Mutational analysis of a nanobody against a DUF458 domain-containing protein

The target is a DUF458 domain-containing protein from Bacillota, and the binder is a nanobody (VHH) directed at a largely helical site on its surface.

Target sequence: MQFISPTDGCLSAEDTFQTIMDFVKEEENKYRLIVGTDSQPGFDEAVFVTAIVIYRVGRGGRYFYHKSSINFKAGMKQRIFYEVSRSLKVAGELTSLLASEEVLAENVELEVHIDVGENGPTNQIIKEVVGMVVGSGFEAYIKPDAYAASTVADKFTK

Starting nanobody sequence: QVQLVESGGGLVQAGGSLRLSCAASGFTDDDYSMNWFRRAPGKEREFVAAISSSGGGTFYTDSVQGRFTISRDHAKNTVSLQMNSLRPEDTAVYYCAAVTEEGGKYYLYWGQGTRVTVSA

This is the structural model for those sequences.
Amino acid sequence: MQFISPTDGCLSAEDTFQTIMDFVKEEENKYRLIVGTDSQPGFDEAVFVTAIVIYRVGRGGRYFYHKSSINFKAGMKQRIFYEVSRSLKVAGELTSLLASEEVLAENVELEVHIDVGENGPTNQIIKEVVGMVVGSGFEAYIKPDAYAASTVADKFTK
Amino acid sequence: QVQLVESGGGLVQAGGSLRLSCAASGFTDDDYSMNWFRRAPGKEREFVAAISSSGGGTFYTDSVQGRFTISRDHAKNTVSLQMNSLRPEDTAVYYCAAVTEEGGKYYLYWGQGTRVTVSA
């Protein structure tokens, strides 16, 4: 899996995660590490974009994204489930790296943003996907609070 | 008051099957979703499967898709996980969890877990 960064171009997943850890090490601060996935359906395929955003609280941040097309015929509910699944895989790898760096783990709050909201057709699956994220040990954010990662992901699914 | 009790765990050889059950009590209605999670030794808890309150929506993690089936019996207030073609990497404590919504907030309730061991 490869990520694209405006600053560093195309990076491996390993280099992306290391770049994020280096970003946190450069300056003592509180950090928000946000993972989210958005998708756009097609005929026999769907485009998925997973975004990683790292913010220094009160300063600025960086983002990285992975875009892929996948054979996908299921409806909206299953597509959103796969969005969450992809975010959790990335969040799990980031959490593993944070755990190996004791001091960094205390200063980084990891958030999983879910592209669902209580207004509209996605409200039917909120319990399922919130349960999936929270039960996996992550803080779950839904619309309208799930803004930053979904904005990045949406930019690149078109 | 709310209580979730898992059962059906045990020792099974690779390629075998087990059926886990989760009995729910203390809910005021059946408007809750049910999730199965598992925790392998030395690993973080991971999502396995979910079923909607209506029973019509099912979701699975990729590693169990096509091998595990989640189902719900509203009359018995139980959720089951049929696990087929078991592999050693399925060895874990399996937890059921229920998710409710009240006043715009989501609440997660846990069972105590049931151990599944899959021998090579």

Residues are numbered sequentially along each chain, without an antibody numbering scheme. The target site comprises a helical patch of K77, Q78, F81 and Y82, a helical stretch from I125 to S136, and the loop residues E118 and I142. The nanobody meets it with all three complementarity-determining regions (CDRs) and several framework residues. Every structure and effect on binding described here is computed rather than measured. Each round modifies the best design so far and is judged against it.

Round 1. The mutation S33→D replaces a CDR1 serine that rests against target E128. The model reports severely impaired binding, and the starting design is kept. No reliable pose emerges for the variant, so its contacts cannot be assessed. A plausible cause is repulsion between the new carboxylate and that of E128.

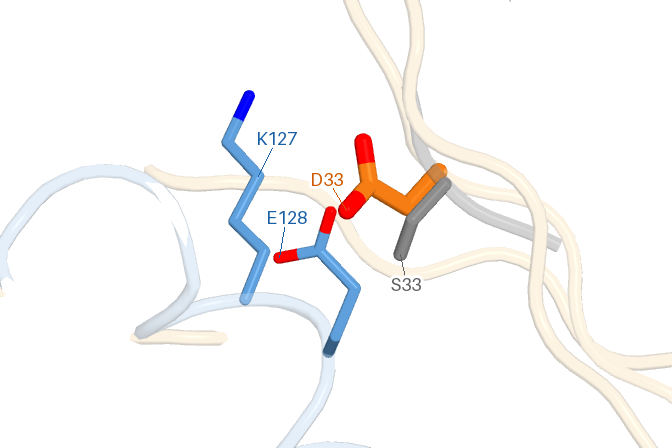
Close-up of S33→D near target K127 and E128, with the old side chain in gray, the new one in orange and target residues in blue. Only one of the repeated predictions is pictured each time, with dashes for its possible hydrogen bonds; only those that persist from model to model count as bonds in the text.

Round 2. S33→R alters the same serine beside target E128, while G104→S replaces a CDR3 glycine that grazes target E118. Much predicted affinity is lost as a result, and neither mutation is kept. Again the complex cannot be placed with confidence. Arginine may be too bulky here despite complementing the charge of E128, although its effect cannot be separated from that of G104→S.

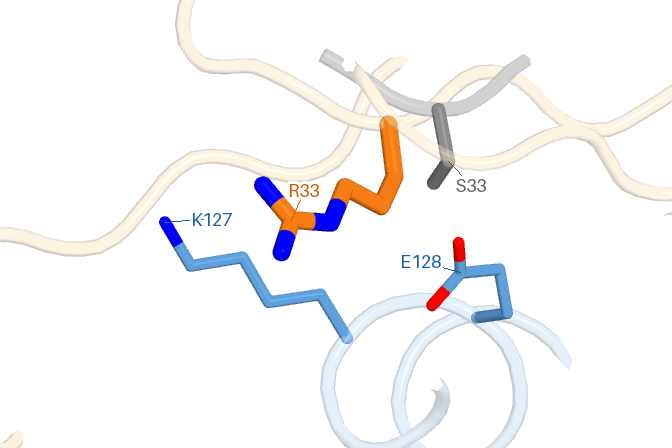
Close-up of S33→R with target K127 and E128.

Round 3. S52→R lengthens a CDR2 residue that only brushes target E128. The resulting sequence is predicted to bind more loosely and is set aside. The arginine lies against E128 and hydrogen-bonds to target Q124, but it also approaches target K77, which loses its contact with binder F59. Repulsion between the positive charges, together with the lost packing, probably outweighs the gains.

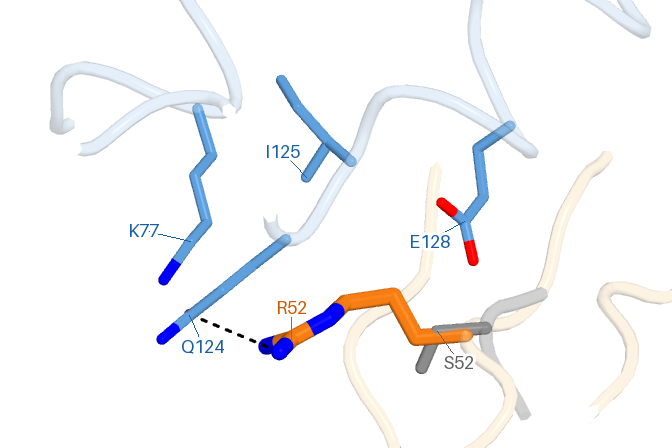
Close-up of S52→R with target K77, Q124, I125 and E128.

Round 4. S33→V exchanges the serine against target E128 for a small branched hydrophobe. The prediction classes it as affinity-neutral, and serine stays. Valine touches both K127 and E128 of the target, and its tolerance suggests that the serine hydroxyl is dispensable.

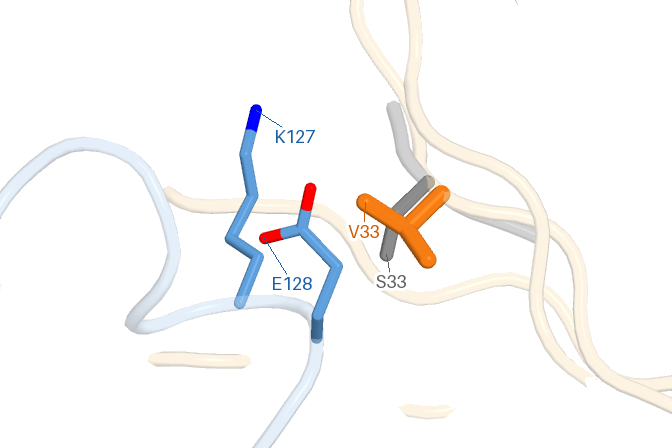
Close-up of S33→V with target K127 and E128.

Round 5. T58→V alters a CDR2 residue that forms a backbone hydrogen bond with target Q78. With valine in place, computed binding is about the same as for the best design so far, which retains threonine. The bond persists, as is reasonable for an interaction that does not use the binder's side chain.

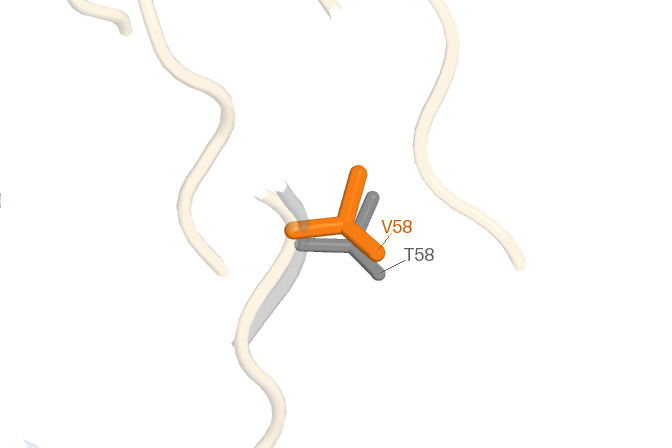
Close-up of T58→V, with no target residue near enough to be drawn.

Round 6. N35→T shortens a CDR1 residue in marginal contact with target E128, G131 and M132. The model indicates improved binding, and the mutation is carried forward. Threonine makes no persistent target contact, while binder S52 now settles against E128. The benefit may be indirect, and the contacts do not clearly explain it.

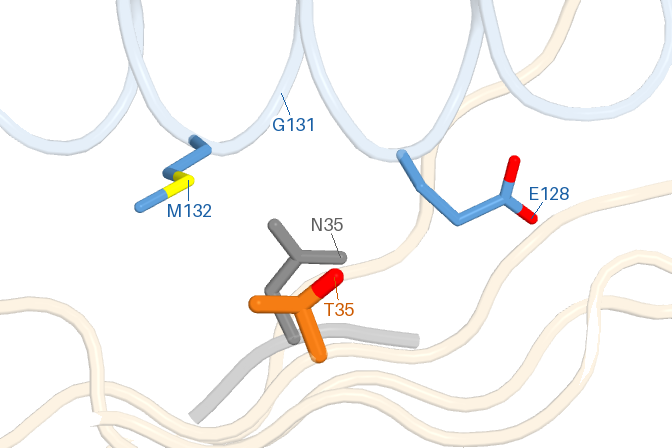
Close-up of N35→T with target E128, G131 and M132.

Round 7. S33→A removes the hydroxyl from the serine lying against target E128. Predicted affinity is neither gained nor lost, and the mutation is not adopted. Alanine contacts target K127 and E128, while binder S52 loses its packing against E128. As with valine, a small uncharged side chain appears sufficient.

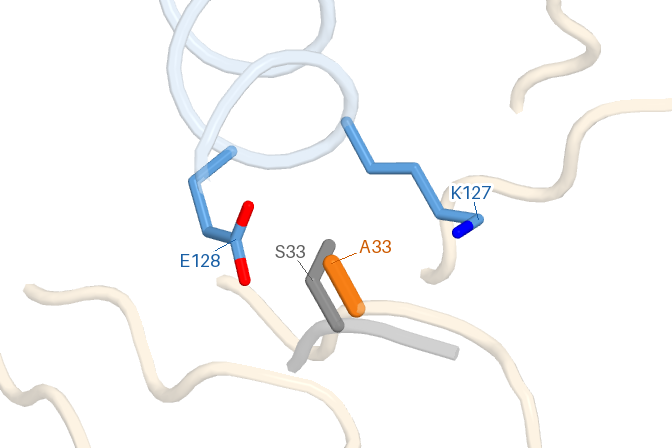
Close-up of S33→A with target K127 and E128.

Round 8. G57→D adds an acidic side chain at a CDR2 position with no stable target contact. This sequence is predicted to bind more tightly and becomes the best design so far, carrying both T35 and D57. The aspartate lies against target K77 and forms a salt bridge with it. That charge pairing probably accounts for the gain, which comes even though binder S52 no longer packs against target E128.

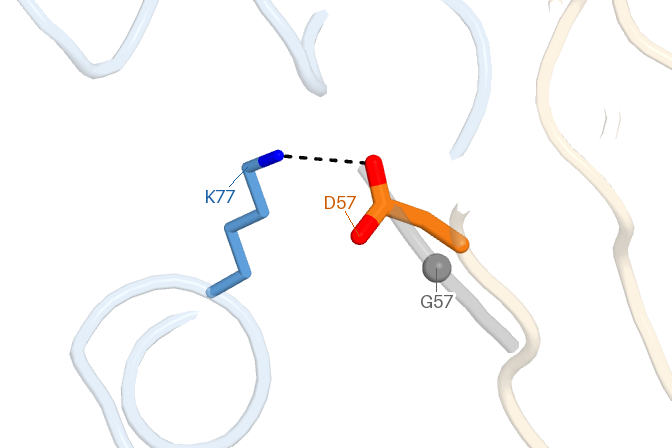
Close-up of G57→D with target K77.

Round 9. S33→A is now made in the D57 background, where the serine touches both K127 and E128 of the target. The mutation is computed to be affinity-neutral, and serine remains. Alanine preserves both contacts, again implying that the hydroxyl contributes little.

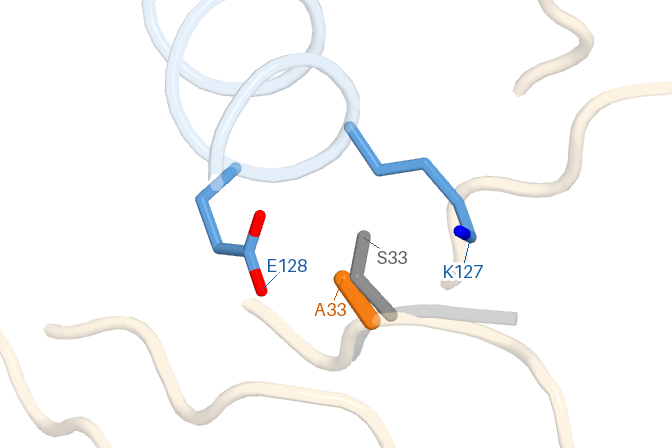
Close-up of S33→A beside target K127 and E128.

Round 10. D57→Y replaces the aspartate that is salt-bridged to target K77. With tyrosine in place, predicted binding is weaker than for the best design so far, so D57 is retained. Tyrosine still lies against K77 and adds a hydrogen bond to target Q124, but the salt bridge is gone. Charge complementarity seems to be worth more here than a larger, neutral side chain.

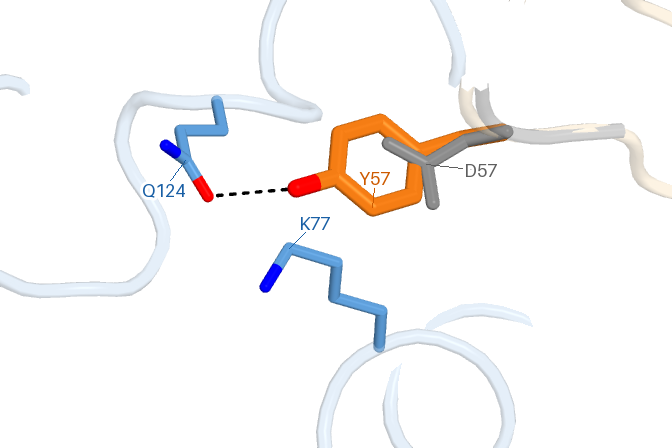
Close-up of D57→Y with target K77 and Q124.

Round 11. L108→R substitutes a CDR3 leucine that sits against target V134. The model reports greatly impaired binding, and leucine is kept. Arginine maintains contact with V134 and even hydrogen-bonds to its backbone. The likely penalty is the cost of drawing a charged group out of water onto a nonpolar surface, which that bond would not repay.

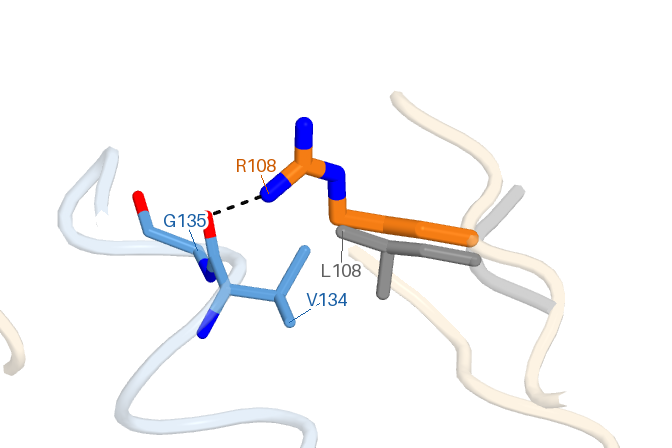
Close-up of L108→R with target V134 and G135.

Round 12. V99→E and E101→H are made together in CDR3, where the valine contacts target K127 and the glutamate lies near the similarly charged target E118. Predicted affinity is lost as a result, and both are dropped. Binder E99 contacts target K127 and V130 and hydrogen-bonds to the backbone of G131, while binder H101 hydrogen-bonds to E118. These apparently favorable contacts do not explain the loss. Partial burial of the new glutamate is one possibility, but neither mutation is tested alone.

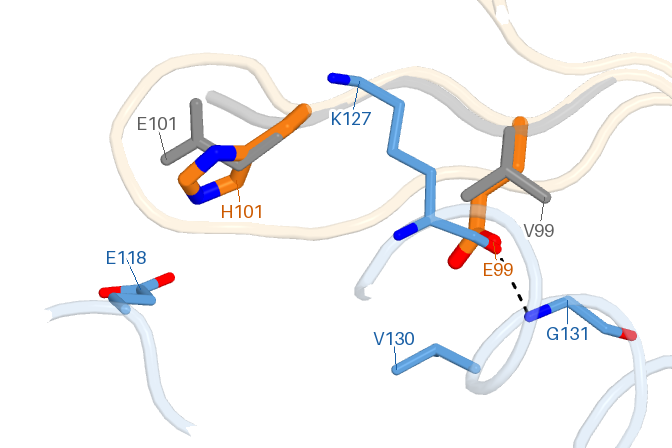
Close-up of V99→E and E101→H with target E118, K127, V130 and G131.

Round 13. Y32→M changes a CDR1 tyrosine that has no lasting contact with the target. The sequence is expected to bind with essentially unchanged tightness, and tyrosine stays. Methionine just reaches target K127, binder D31 gains a backbone hydrogen bond with that lysine, and binder S33 gains a hydrogen bond to target E128. Such bonds may merely replace those otherwise made with water.

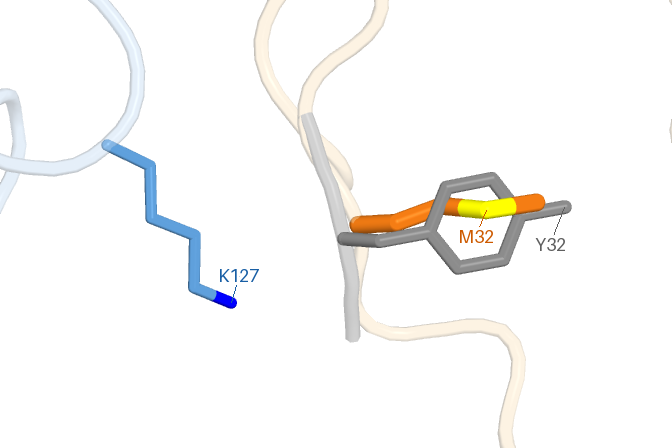
Close-up of Y32→M with target K127.

Round 14. L108→D puts a short acidic side chain in place of the leucine against target V134. The prediction marks it as strongly affinity-reducing, and it is discarded. Aspartate scarcely reaches V134. Since charges of both signs fare badly at this position, hydrophobic packing is the probable requirement.

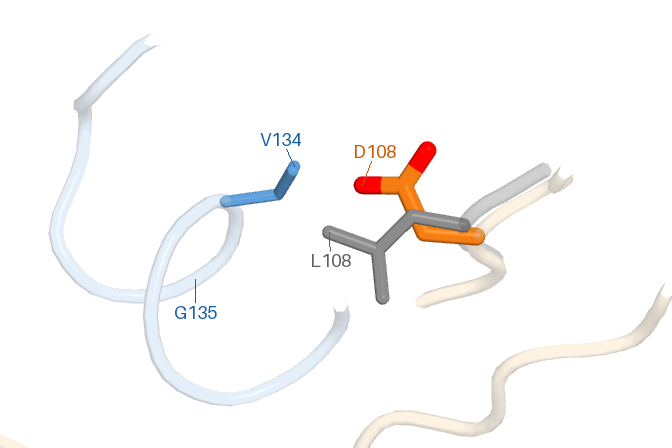
Close-up of L108→D with target V134 and G135.

Round 15. G104→Y installs an aromatic ring at the CDR3 glycine that skims target E118. With this mutation, modelled binding is about the same as for the best design so far, and glycine is retained. Tyrosine makes fuller contact with E118, suggesting that the position has room for bulk but gains little from it.

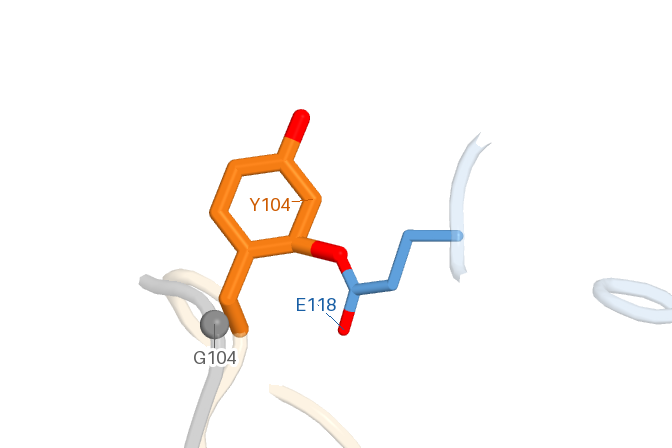
Close-up of G104→Y with target E118.

Round 16. M34→V and T35→N change adjacent CDR1 residues, neither in steady contact with the target, and the latter restores the starting asparagine. The model indicates improved binding, and both are carried forward. Binder V34 makes no stable target contact, but N35 now hydrogen-bonds to the backbone of target E128. Binder A50 also gains contact with E128, and binder V99 and L108 with target G131. Because threonine is preferred in round 6, the value of asparagine seems to depend on its surroundings. Valine may help reposition it, but D57 has also been added since then, and neither mutation can take sole credit.

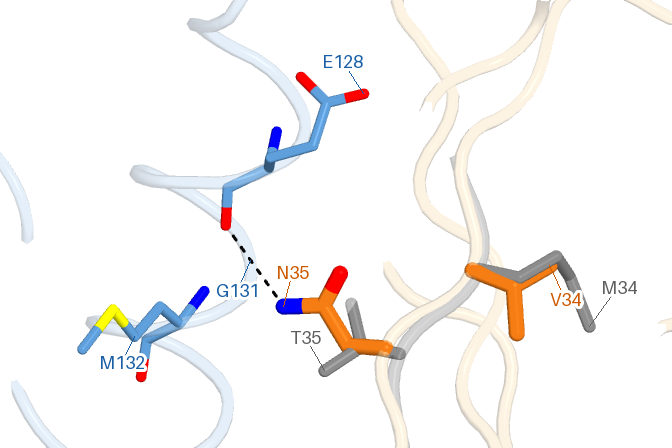
Close-up of T35→N and M34→V with target E128, G131 and M132.

Round 17. D31→Y replaces the CDR1 aspartate salt-bridged to target K127, and S33→H enlarges the serine against target E128. Predicted affinity falls sharply, and the pair is rejected. Tyrosine has no persistent target contact, whereas histidine touches K127 and E128 and hydrogen-bonds to the latter. The contacts that binder A50, V99 and L108 gained in round 16 disappear. Loss of the salt bridge and crowding at position 33 could each contribute.

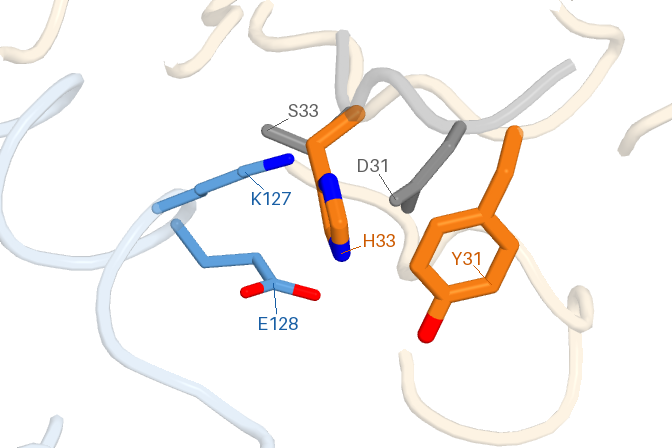
Close-up of S33→H and D31→Y with target K127 and E128.

Round 18. S53→I alters a CDR2 serine in glancing contact with target K127 and E128, and G104→A alters the glycine at the edge of target E118. The sequence containing both is predicted to bind more loosely and is not kept. Isoleucine rests against K127 and makes a backbone hydrogen bond with E128, binder D31 gains one with K127, and alanine has no stable target contact. Binder V99 and L108, however, lose their packing against target G131. Poorer seating of CDR3 may be responsible, through either mutation.

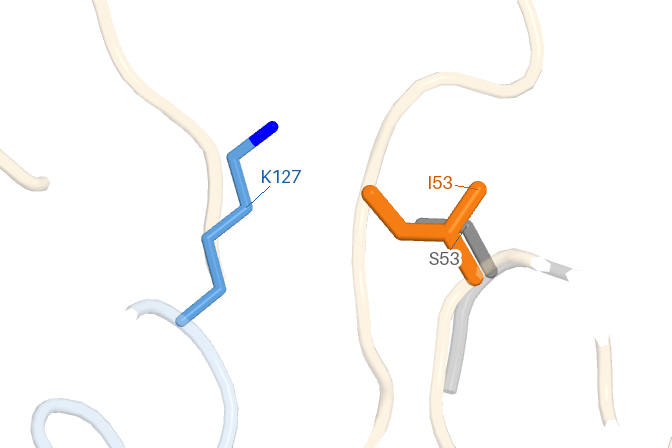
Close-up of S53→I with target K127.

The best design overall is that of round 16. It differs from the start by M34→V and G57→D, since position 35 has returned to asparagine. It is predicted to bind far better than the starting nanobody, and its interface is modelled with confidence.

Final nanobody sequence: QVQLVESGGGLVQAGGSLRLSCAASGFTDDDYSVNWFRRAPGKEREFVAAISSSGGDTFYTDSVQGRFTISRDHAKNTVSLQMNSLRPEDTAVYYCAAVTEEGGKYYLYWGQGTRVTVSA

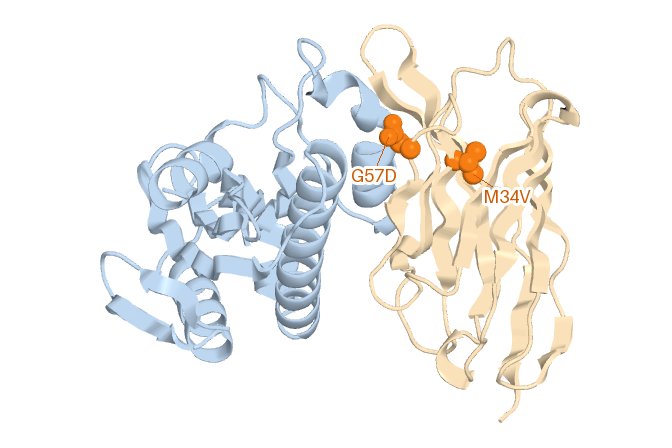
The whole final complex, with the target in pale blue, the binder in pale orange and the side chains that differ from the start as orange spheres.

The predictions favor a binder that pairs the target's lysines with acidic residues and covers its nonpolar helical surface with hydrophobic ones. The clearest cases are aspartate at binder position 57, opposite target K77, and leucine at 108, against target G131 and V134. Binder D31 and V99, both beside target K127, fit this pattern, although each is changed only alongside another mutation. Near target E128, the favored arrangement is a small uncharged residue at binder position 33, whether serine, alanine or valine, and the combination of V34 with N35.

The modelled interface also rests on residues that are never varied. Binder F37, F47, F59 and W110 form an aromatic surface over the region around target F81, M132 and G135, while binder R45 hydrogen-bonds to the backbone of G135 and binder Y106 to target E118. Binder positions 32, 58 and 104 tolerate the single mutations tried, without benefit. The predictions argue against charge at 108, an acidic or probably a bulky residue at 33, and arginine at 52 near target K77. They also give little reason to accept an extra hydrogen bond at the expense of a salt bridge or hydrophobic packing.